The target is a histidine kinase from Devosiaceae, possibly a single domain of it: MKPVTLPHPLYVQARGHLEQAIAVLSREPDAAPLIRLLDEAIDIAIELAHLPPSDITILRLTPSDEVRDKTGQE

The starting antibody Fv, its heavy (HC) and light (LC) variable domains each numbered sequentially: VH: QVHLQQSGAELMKPGASVKISCKATGYTSTVGIIEWVKQRPGHGLEWLGEINTGLGITHYNEKFKGKATFTTDTSSNTAYMQLSSLTSEDSAVYYCSRLLIFYGMAYWGQGTSVTVSS VL: DIVMTQATPSIPVTPGESVSISCRSNKSFLKLLQDMSIYWFLQRPGQSPRLLIFRISKRASGVPDRFSGSGSGTAFTLRISRVEAADVGIYFCLQTYRLPLTFGAGTKLELK

Folding the sequences together gives this model.
Amino acid sequence: MKPVTLPHPLYVQARGHLEQAIAVLSREPDAAPLIRLLDEAIDIAIELAHLPPSDITILRLTPSDEVRDKTGQE
Amino acid sequence: QVHLQQSGAELMKPGASVKISCKATGYTSTVGIIEWVKQRPGHGLEWLGEINTGLGITHYNEKFKGKATFTTDTSSNTAYMQLSSLTSEDSAVYYCSRLLIFYGMAYWGQGTSVTVSS
Amino acid sequence: DIVMTQATPSIPVTPGESVSISCRSNKSFLKLLQDMSIYWFLQRPGQSPRLLIFRISKRASGVPDRFSGSGSGTAFTLRISRVEAADVGIYFCLQTYRLPLTFGAGTKLELK
Repeated sequence: MKPVTLPHPLYVQARGHLEQAIAVLSREPDAAPLIRLLDEAIDIAIELAHLPPSDITILRLTPSDEVRDKTGQE
Repeated sequence: QVHLQQSGAELMKPGASVKISCKATGYTSTVGIIEWVKQRPGHGLEWLGEINTGLGITHYNEKFKGKATFTTDTSSNTAYMQLSSLTSEDSAVYYCSRLLIFYGMAYWGQGTSVTVSS
Repeated sequence: DIVMTQATPSIPVTPGESVSISCRSNKSFLKLLQDMSIYWFLQRPGQSPRLLIFRISKRASGVPDRFSGSGSGTAFTLRISRVEAADVGIYFCLQTYRLPLTFGAGTKLELK
């Protein structure tokens, strides 16, 4: 069975919250600059949610293992 | 990257309605807020309003309320503007636009010329 | 509504000169929000508008550094140093601070 590429669930969830913030603010004319920032943040969240897995060898949030192993008790 | 492609020029009679399309292409699932802008010679650029294409939320310039109606088809990433009860005052070039604050980018459609003649 | 006024409808220039284009609002913008709210566009004959400046003073990608923007409160300025023939066209400011969005009437830059 070949893997199906799914959007990253945290960014999908974040997008939903950003959309709801826009909906709440939309009846306030003074919110226009904030709504535009939120709209652009949604674009970013969509891009990040669909980013393919990276071949880059940069570790994804395990640098503490290297620090603890190296330092011991620095 | 977003590209906005508008439908072609329209020659219309007074009292008719016309629907202009703005298709967003690129590698995104939705295009976000689309602005609609009118340009007549000697009158500069006038904002007609906007539609959030993902949410369907619209805001209209009160000056054009009842003249313009915005809709969207999210499956094709296409925004629409319908102009009703056309008069010679509606003869203009109409643009759709996407403005991006953080990226420092603005995408404009190529414009759609509407000519209303009797 | 916020009215954006470009008081000068046309500026004749000679290539190599510097020019400033003014845009004024009828209402003061809150400092926190004004940075996000002012754009400058160039429209060449027969073309769609092109973004030059966003956030009052930031150059859009591909815009030469001879274009600069400044301002605060109610007064905003686009400056073009060493004008070239390709700079001919109509320059518009736009505010996105408050709906309805409003453009200045435009300032045409034309060769003498």

Every structure and binding outcome here comes from computation, not experiment.

What verdict would you give HC p.Ser29Glu for binding the target?

Prediction: favourable; binding goes up. Ser29, in CDR-H1, only rests against target Ile46. Glutamate keeps that contact, forms a salt bridge with target Arg15, and both packs against and hydrogen-bonds to target His50. Neighbouring HC Thr28 also gains contacts with target Glu47 and His50. A longer, acidic side chain seems well matched to this patch, and the variant becomes the best design so far.

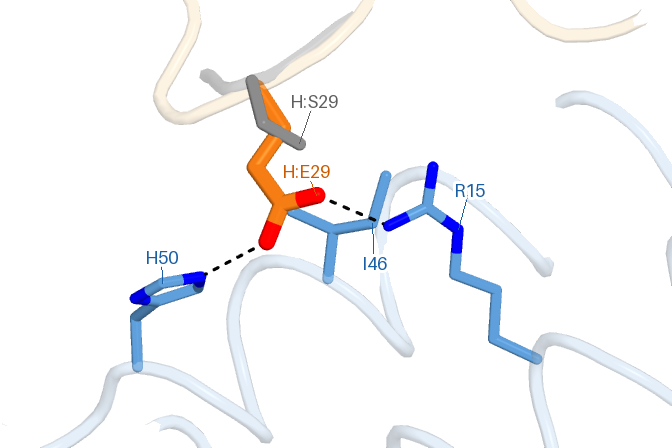
HC p.Ser29Glu with target Arg15, Ile46 and His50; close-ups show the old side chain in gray, the new in orange and target residues in blue. Here and below, any dashes link polar atoms that lie close in one sampled model; the text counts only contacts that most of the models share.

Could HC p.Thr28Trp tighten the binder's modelled hold on the target?

Prediction: no, binding likely stays level. Thr28 lies against target Ile46 and His50 and hydrogen-bonds to Glu47. Tryptophan covers all three but gives up the hydrogen bond, perhaps an even trade. Threonine stays.

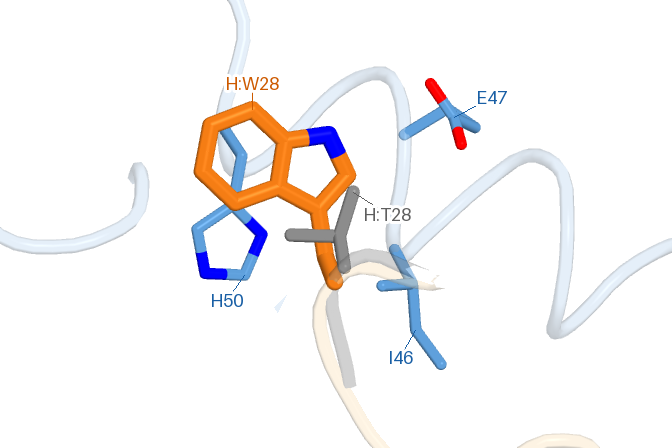
HC p.Thr28Trp with target Ile46, Glu47 and His50.

How does the HC p.Glu29Leu substitution alter the computed interaction?

Prediction: the interaction is diminished. The variant has no reliable docked position, so its contacts cannot be read. Leucine is similar in size to glutamate but can neither pair with target Arg15 nor hydrogen-bond to His50, which suggests that the acidic group matters. Glu29 is retained.

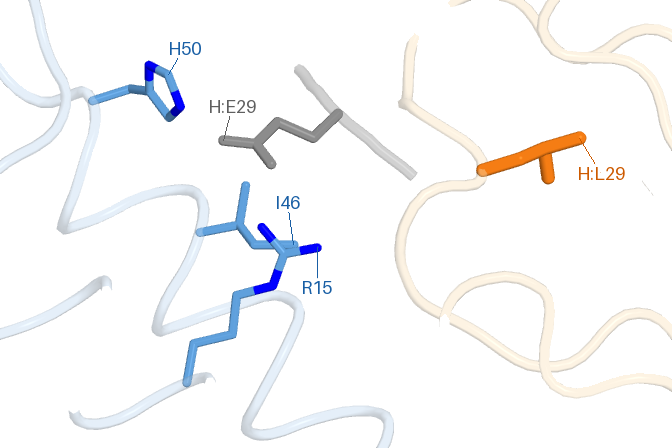
HC p.Glu29Leu, laid onto the earlier design's pose, with target Arg15, Ile46 and His50.

Is LC p.Tyr97Trp expected to strengthen binding?

Prediction: no, binding stays about the same. This CDR-L3 tyrosine only grazes target Ala32 and Pro33, and tryptophan does no more. The larger ring apparently finds no extra surface, and the change is set aside.

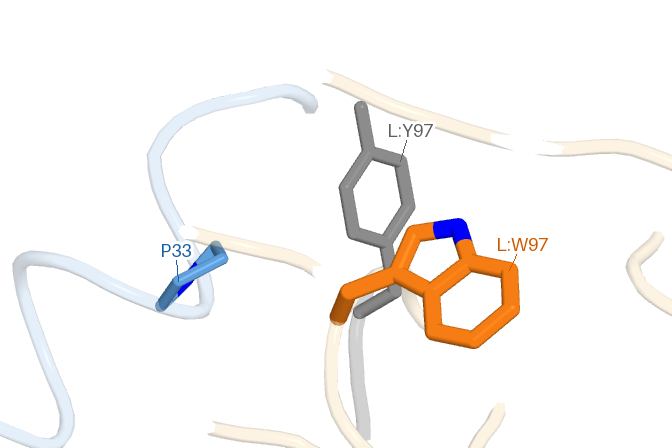
LC p.Tyr97Trp with target Pro33.

True or false: HC p.Thr28Trp + HC p.Thr53Leu would boost the predicted affinity?

Prediction: true, affinity goes up. Trp28 again trades the hydrogen bond to target Glu47 for packing, while HC Glu29 stops packing against target His50. Position 53, in CDR-H2, has no lasting target contact with either residue. Since Trp28 alone was neutral, the gain seems to need Leu53, alone or in combination, though the contacts do not show why. Both changes enter the best design so far.

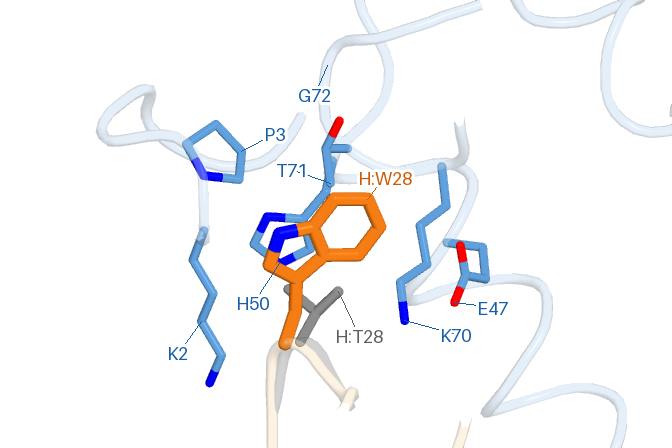
HC p.Thr28Trp, with the old binder laid onto the new pose, near target residues including Glu47 and His50.

How would you judge HC p.Ile101Leu + HC p.Phe102Met for target binding?

Prediction: neutral; binding is flat. Both CDR-H3 positions keep their backbone hydrogen bonds to target Glu40. Leu101 loses isoleucine's contact with target Arg36, while Met102 adds packing against target Leu37 and Glu40. Loss and gain may cancel, and neither change is kept.

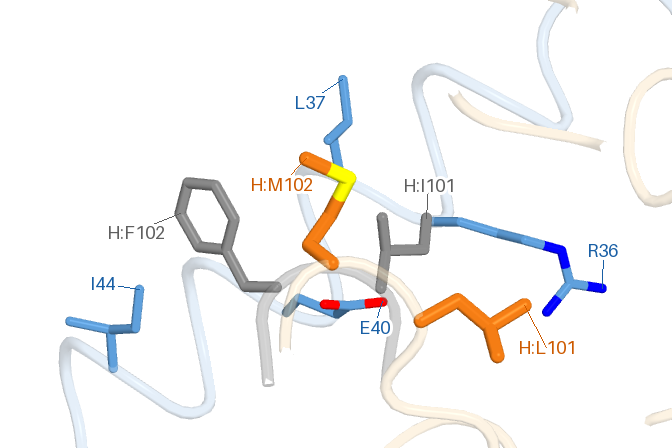
HC p.Ile101Leu + HC p.Phe102Met with target Arg36, Leu37, Glu40 and Ile44.

Could LC p.Met36Leu improve the modelled binding?

Prediction: no, it likely stays level. Met36, in CDR-L1, reaches target Pro33 and Leu37; the shorter leucine reaches only Leu37. One hydrophobic side chain appears to serve about as well as the other, so methionine remains.

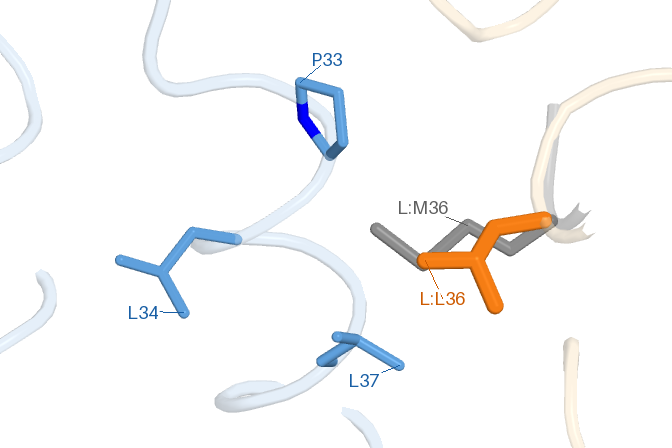
LC p.Met36Leu with target Pro33, Leu34 and Leu37.

What does the HC p.Gly32Tyr substitution do to the computed interaction?

Prediction: the interaction is greatly diminished. Gly32, in CDR-H1, just brushes target Asp39, and with tyrosine there no dependable binding arrangement emerges. The ring may not fit so close to the target helix, or the loop may need glycine's backbone freedom. Glycine stays.

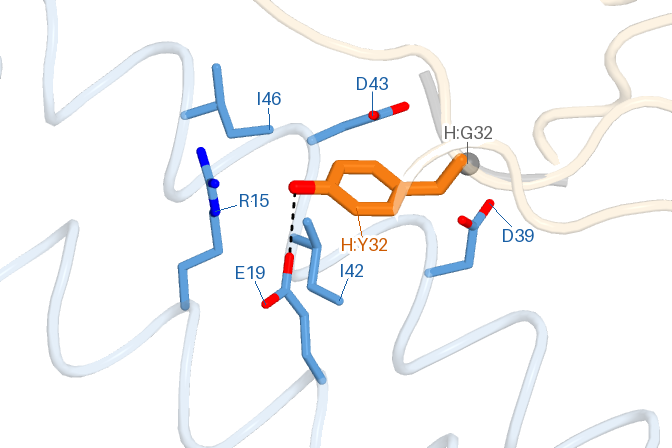
HC p.Gly32Tyr with target residues including Asp39, Ile42 and Asp43.

Does HC p.Tyr103Leu strengthen the predicted binding?

Prediction: yes, it strengthens binding. In CDR-H3, leucine does what tyrosine did, packing against target Glu40 and Ile44 and hydrogen-bonding to Glu40 through its backbone. The new contact is elsewhere, a backbone hydrogen bond from HC Thr30 to target Arg15. The smaller hydrophobic side chain may let the binder settle more closely. This is now the best design so far.

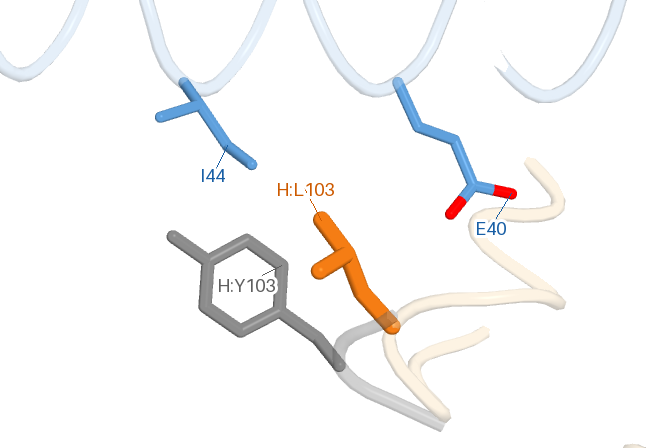
HC p.Tyr103Leu with target Glu40 and Ile44.

True or false: HC p.Arg98Lys + HC p.Ile101Ser would raise the computed affinity?

Prediction: false; affinity goes down. In CDR-H3, Lys98 preserves arginine's salt bridges to target Asp39 and Asp43, and Ser101 preserves the backbone bond to target Glu40. LC Tyr97 gains packing on target Pro33, but HC Thr30 loses its bond to target Arg15. Lysine may bridge two carboxylates less well, or serine may support the loop less well; the trial cannot separate them. Both are dropped.

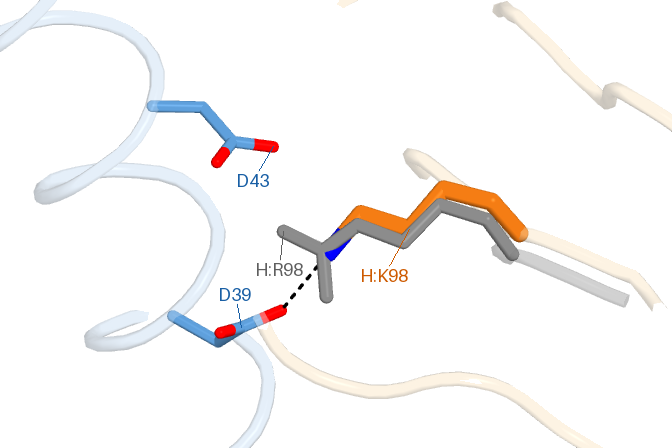
HC p.Arg98Lys with target Asp39 and Asp43.

What is your verdict on HC p.Ile57Phe + LC p.Leu99Gly for binding?

Prediction: unfavourable; binding goes down. HC Phe57, in CDR-H2, sits on target Ala23 and Ser26 just as isoleucine did. Glycine in CDR-L3 gives up leucine's contact with target Ala32, and LC Thr96 comes away from target Arg36. Lost packing is a plausible cause, though the bulkier phenylalanine could contribute. Neither change goes forward.

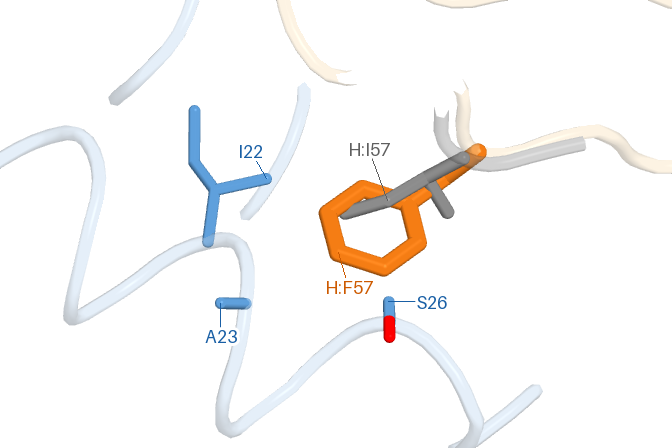
HC p.Ile57Phe with target Ile22, Ala23 and Ser26.

Could HC p.Leu103Phe + LC p.Leu101Asp give a firmer modelled grip on the target?

Prediction: no, it likely reduces binding. HC Phe103 keeps leucine's contacts with target Glu40 and Ile44. In CDR-L3, LC Asp101 replaces packing against target Arg36 with a salt bridge, and LC Thr96 swaps its own packing there for a backbone hydrogen bond. The bond between HC Thr30 and target Arg15 disappears. Burying another charge may be costly, or a ring at HC 103 may again fit less well than leucine. Both leucines stay.

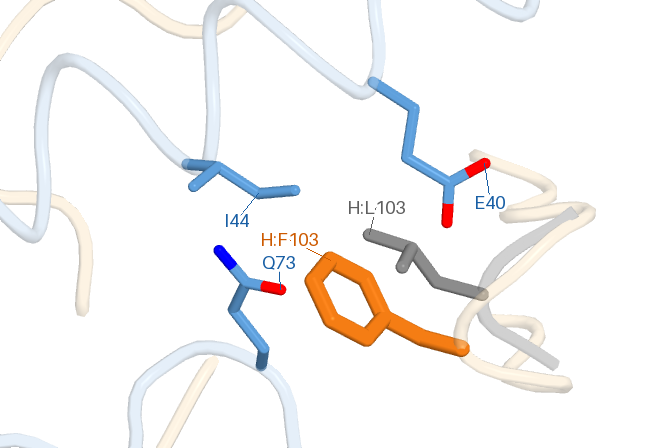
HC p.Leu103Phe with target Glu40, Ile44 and Gln73.

How does the HC p.Phe102Ile substitution affect the computed interaction?

Prediction: the interaction is enhanced. Phe102 packs only on target Leu37 at this stage, whereas isoleucine packs on Arg36, Leu37 and Glu40, keeping the backbone bond to Glu40. HC Leu99 gains a backbone hydrogen bond to target Arg36, although HC Glu50 loses its salt bridge to that arginine. The compact, branched side chain probably nestles better against the helix. Ile102 joins the best design so far.

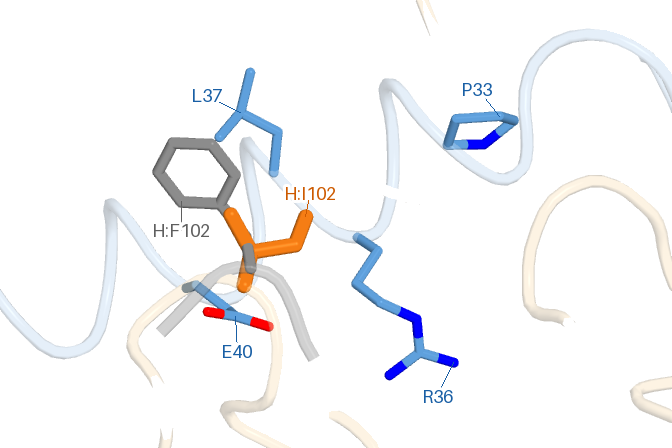
HC p.Phe102Ile with target Pro33, Arg36, Leu37 and Glu40.

Would you expect HC p.Tyr27Ile + HC p.Leu103Ser to strengthen binding?

Prediction: no, binding gets much weaker. Tyr27, in CDR-H1, packs against and hydrogen-bonds to target Asp43; isoleucine makes no stable contact. Ser103 adds a hydrogen bond to target Glu40 but abandons the packing on Glu40 and Ile44. HC Val31 now touches target Ile46 and HC Glu50 regains target Arg36, apparently too little to offset two lost packing sites. The pair is discarded.

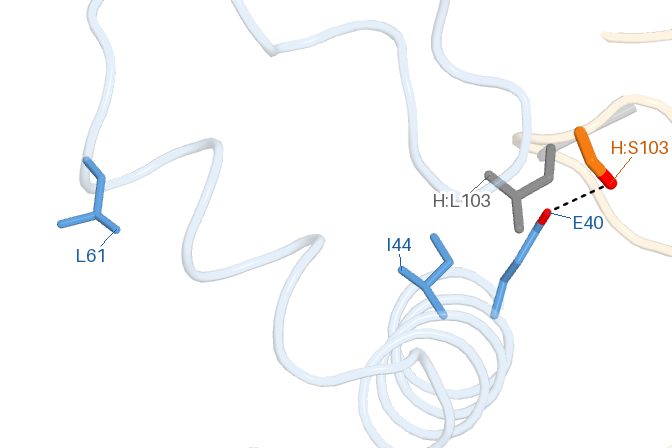
HC p.Leu103Ser with target Glu40, Ile44 and Leu61.

True or false: HC p.Tyr27Val + LC p.Leu99Asn would increase the predicted affinity?

Prediction: false; affinity stays level. HC Val27 also loses target Asp43, and LC Asn99 only skims target Ala32, while the salt bridge from HC Glu50 to target Arg36 returns. Neither change is adopted. Since Tyr27 can go here at little cost, serine at HC 103 becomes the likelier cause of the previous drop. Losing the packing on Ala32 also looks tolerable in this setting.

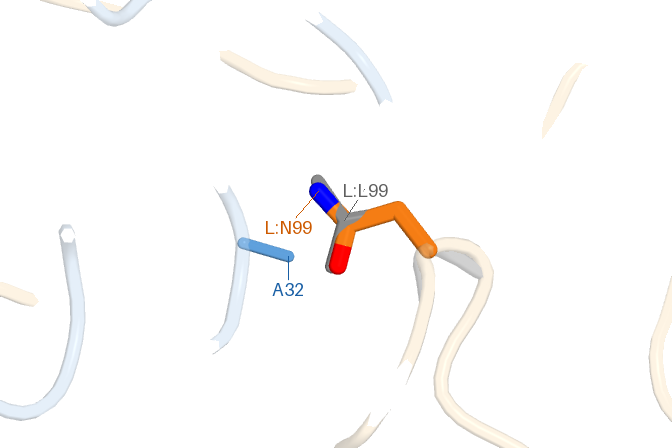
LC p.Leu99Asn with target Ala32.

How would you rate HC p.Leu99Tyr for binding the target?

Prediction: unfavourable; binding goes down. This CDR-H3 position loses its backbone bond to target Arg36. Packing also disappears between HC Leu100 and target Asp43, HC Ile102 and target Arg36, and HC Glu29 and target His50. HC Glu50 and LC Leu101 do regain contact with target Arg36, but the scattered losses suggest that the ring displaces the loop. Leucine is kept.

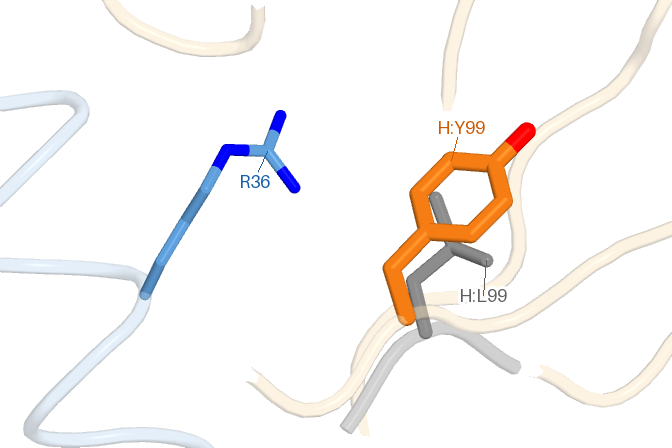
HC p.Leu99Tyr with target Arg36.

Could HC p.Gly54Asn boost the modelled binding?

Prediction: no, binding likely stays level. Gly54, in CDR-H2, has no regular target partner. Asparagine hydrogen-bonds to target Glu19, and HC Trp28 picks up target Lys2. The new bond may merely replace one made with water, and the change is not carried forward.

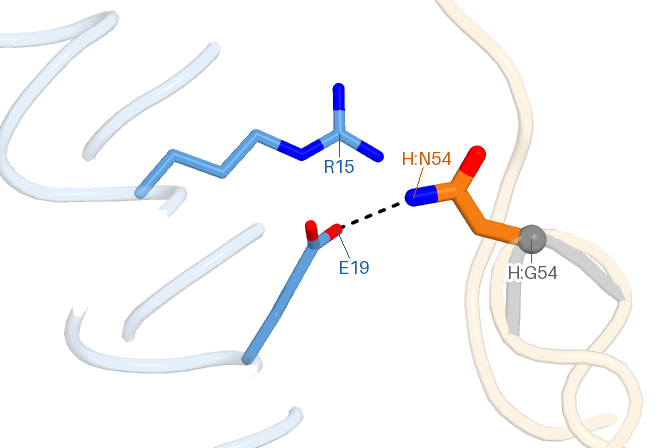
HC p.Gly54Asn with target Arg15 and Glu19.

The best design overall carries HC p.Thr28Trp + HC p.Ser29Glu + HC p.Thr53Leu + HC p.Tyr103Leu + HC p.Phe102Ile. It is predicted to bind far better than the starting antibody, with a confidently modelled interface.

Its sequence is: VH: QVHLQQSGAELMKPGASVKISCKATGYWETVGIIEWVKQRPGHGLEWLGEINLGLGITHYNEKFKGKATFTTDTSSNTAYMQLSSLTSEDSAVYYCSRLLIILGMAYWGQGTSVTVSS VL: DIVMTQATPSIPVTPGESVSISCRSNKSFLKLLQDMSIYWFLQRPGQSPRLLIFRISKRASGVPDRFSGSGSGTAFTLRISRVEAADVGIYFCLQTYRLPLTFGAGTKLELK

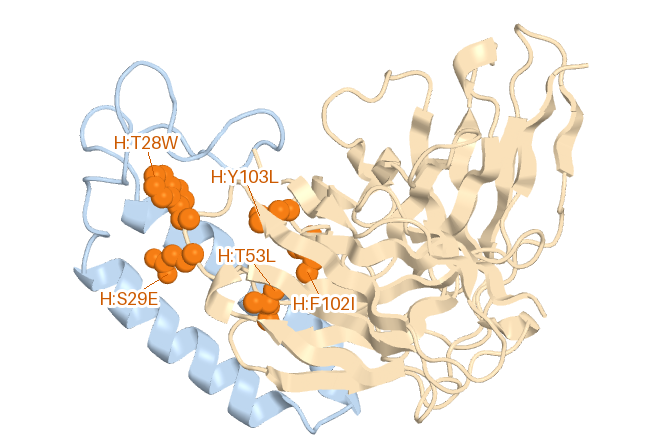
The whole final complex, with the target pale blue, the binder pale orange and the side chains that differ from the start as orange spheres.

What, then, does this target want? The predictions favour a binder that combines paired charges with close packing along the helical face from Arg36 to His50. An acidic side chain at HC 29 meets target Arg15 and His50, HC Arg98 bridges target Asp39 and Asp43, and the backbone of HC 101 to 103 hydrogen-bonds to target Glu40. Branched aliphatic residues are favoured around these anchors: isoleucine at HC 102 against target Arg36 and Leu37, leucine at HC 103 against target Ile44, and leucine at HC 99. HC Trp28, on target Ile46 and His50, helps only in company with HC Leu53. HC Glu35 and LC Arg98 supply further salt bridges, to target Arg36 and Asp30, though neither was varied.

The predictions argue against a hydrophobic replacement for HC Glu29, a bulky ring at HC 32 or 99, and probably either a ring or a small polar residue at HC 103. They also discourage adding polar contacts for their own sake, since a new hydrogen bond or salt bridge repeatedly comes without any computed gain.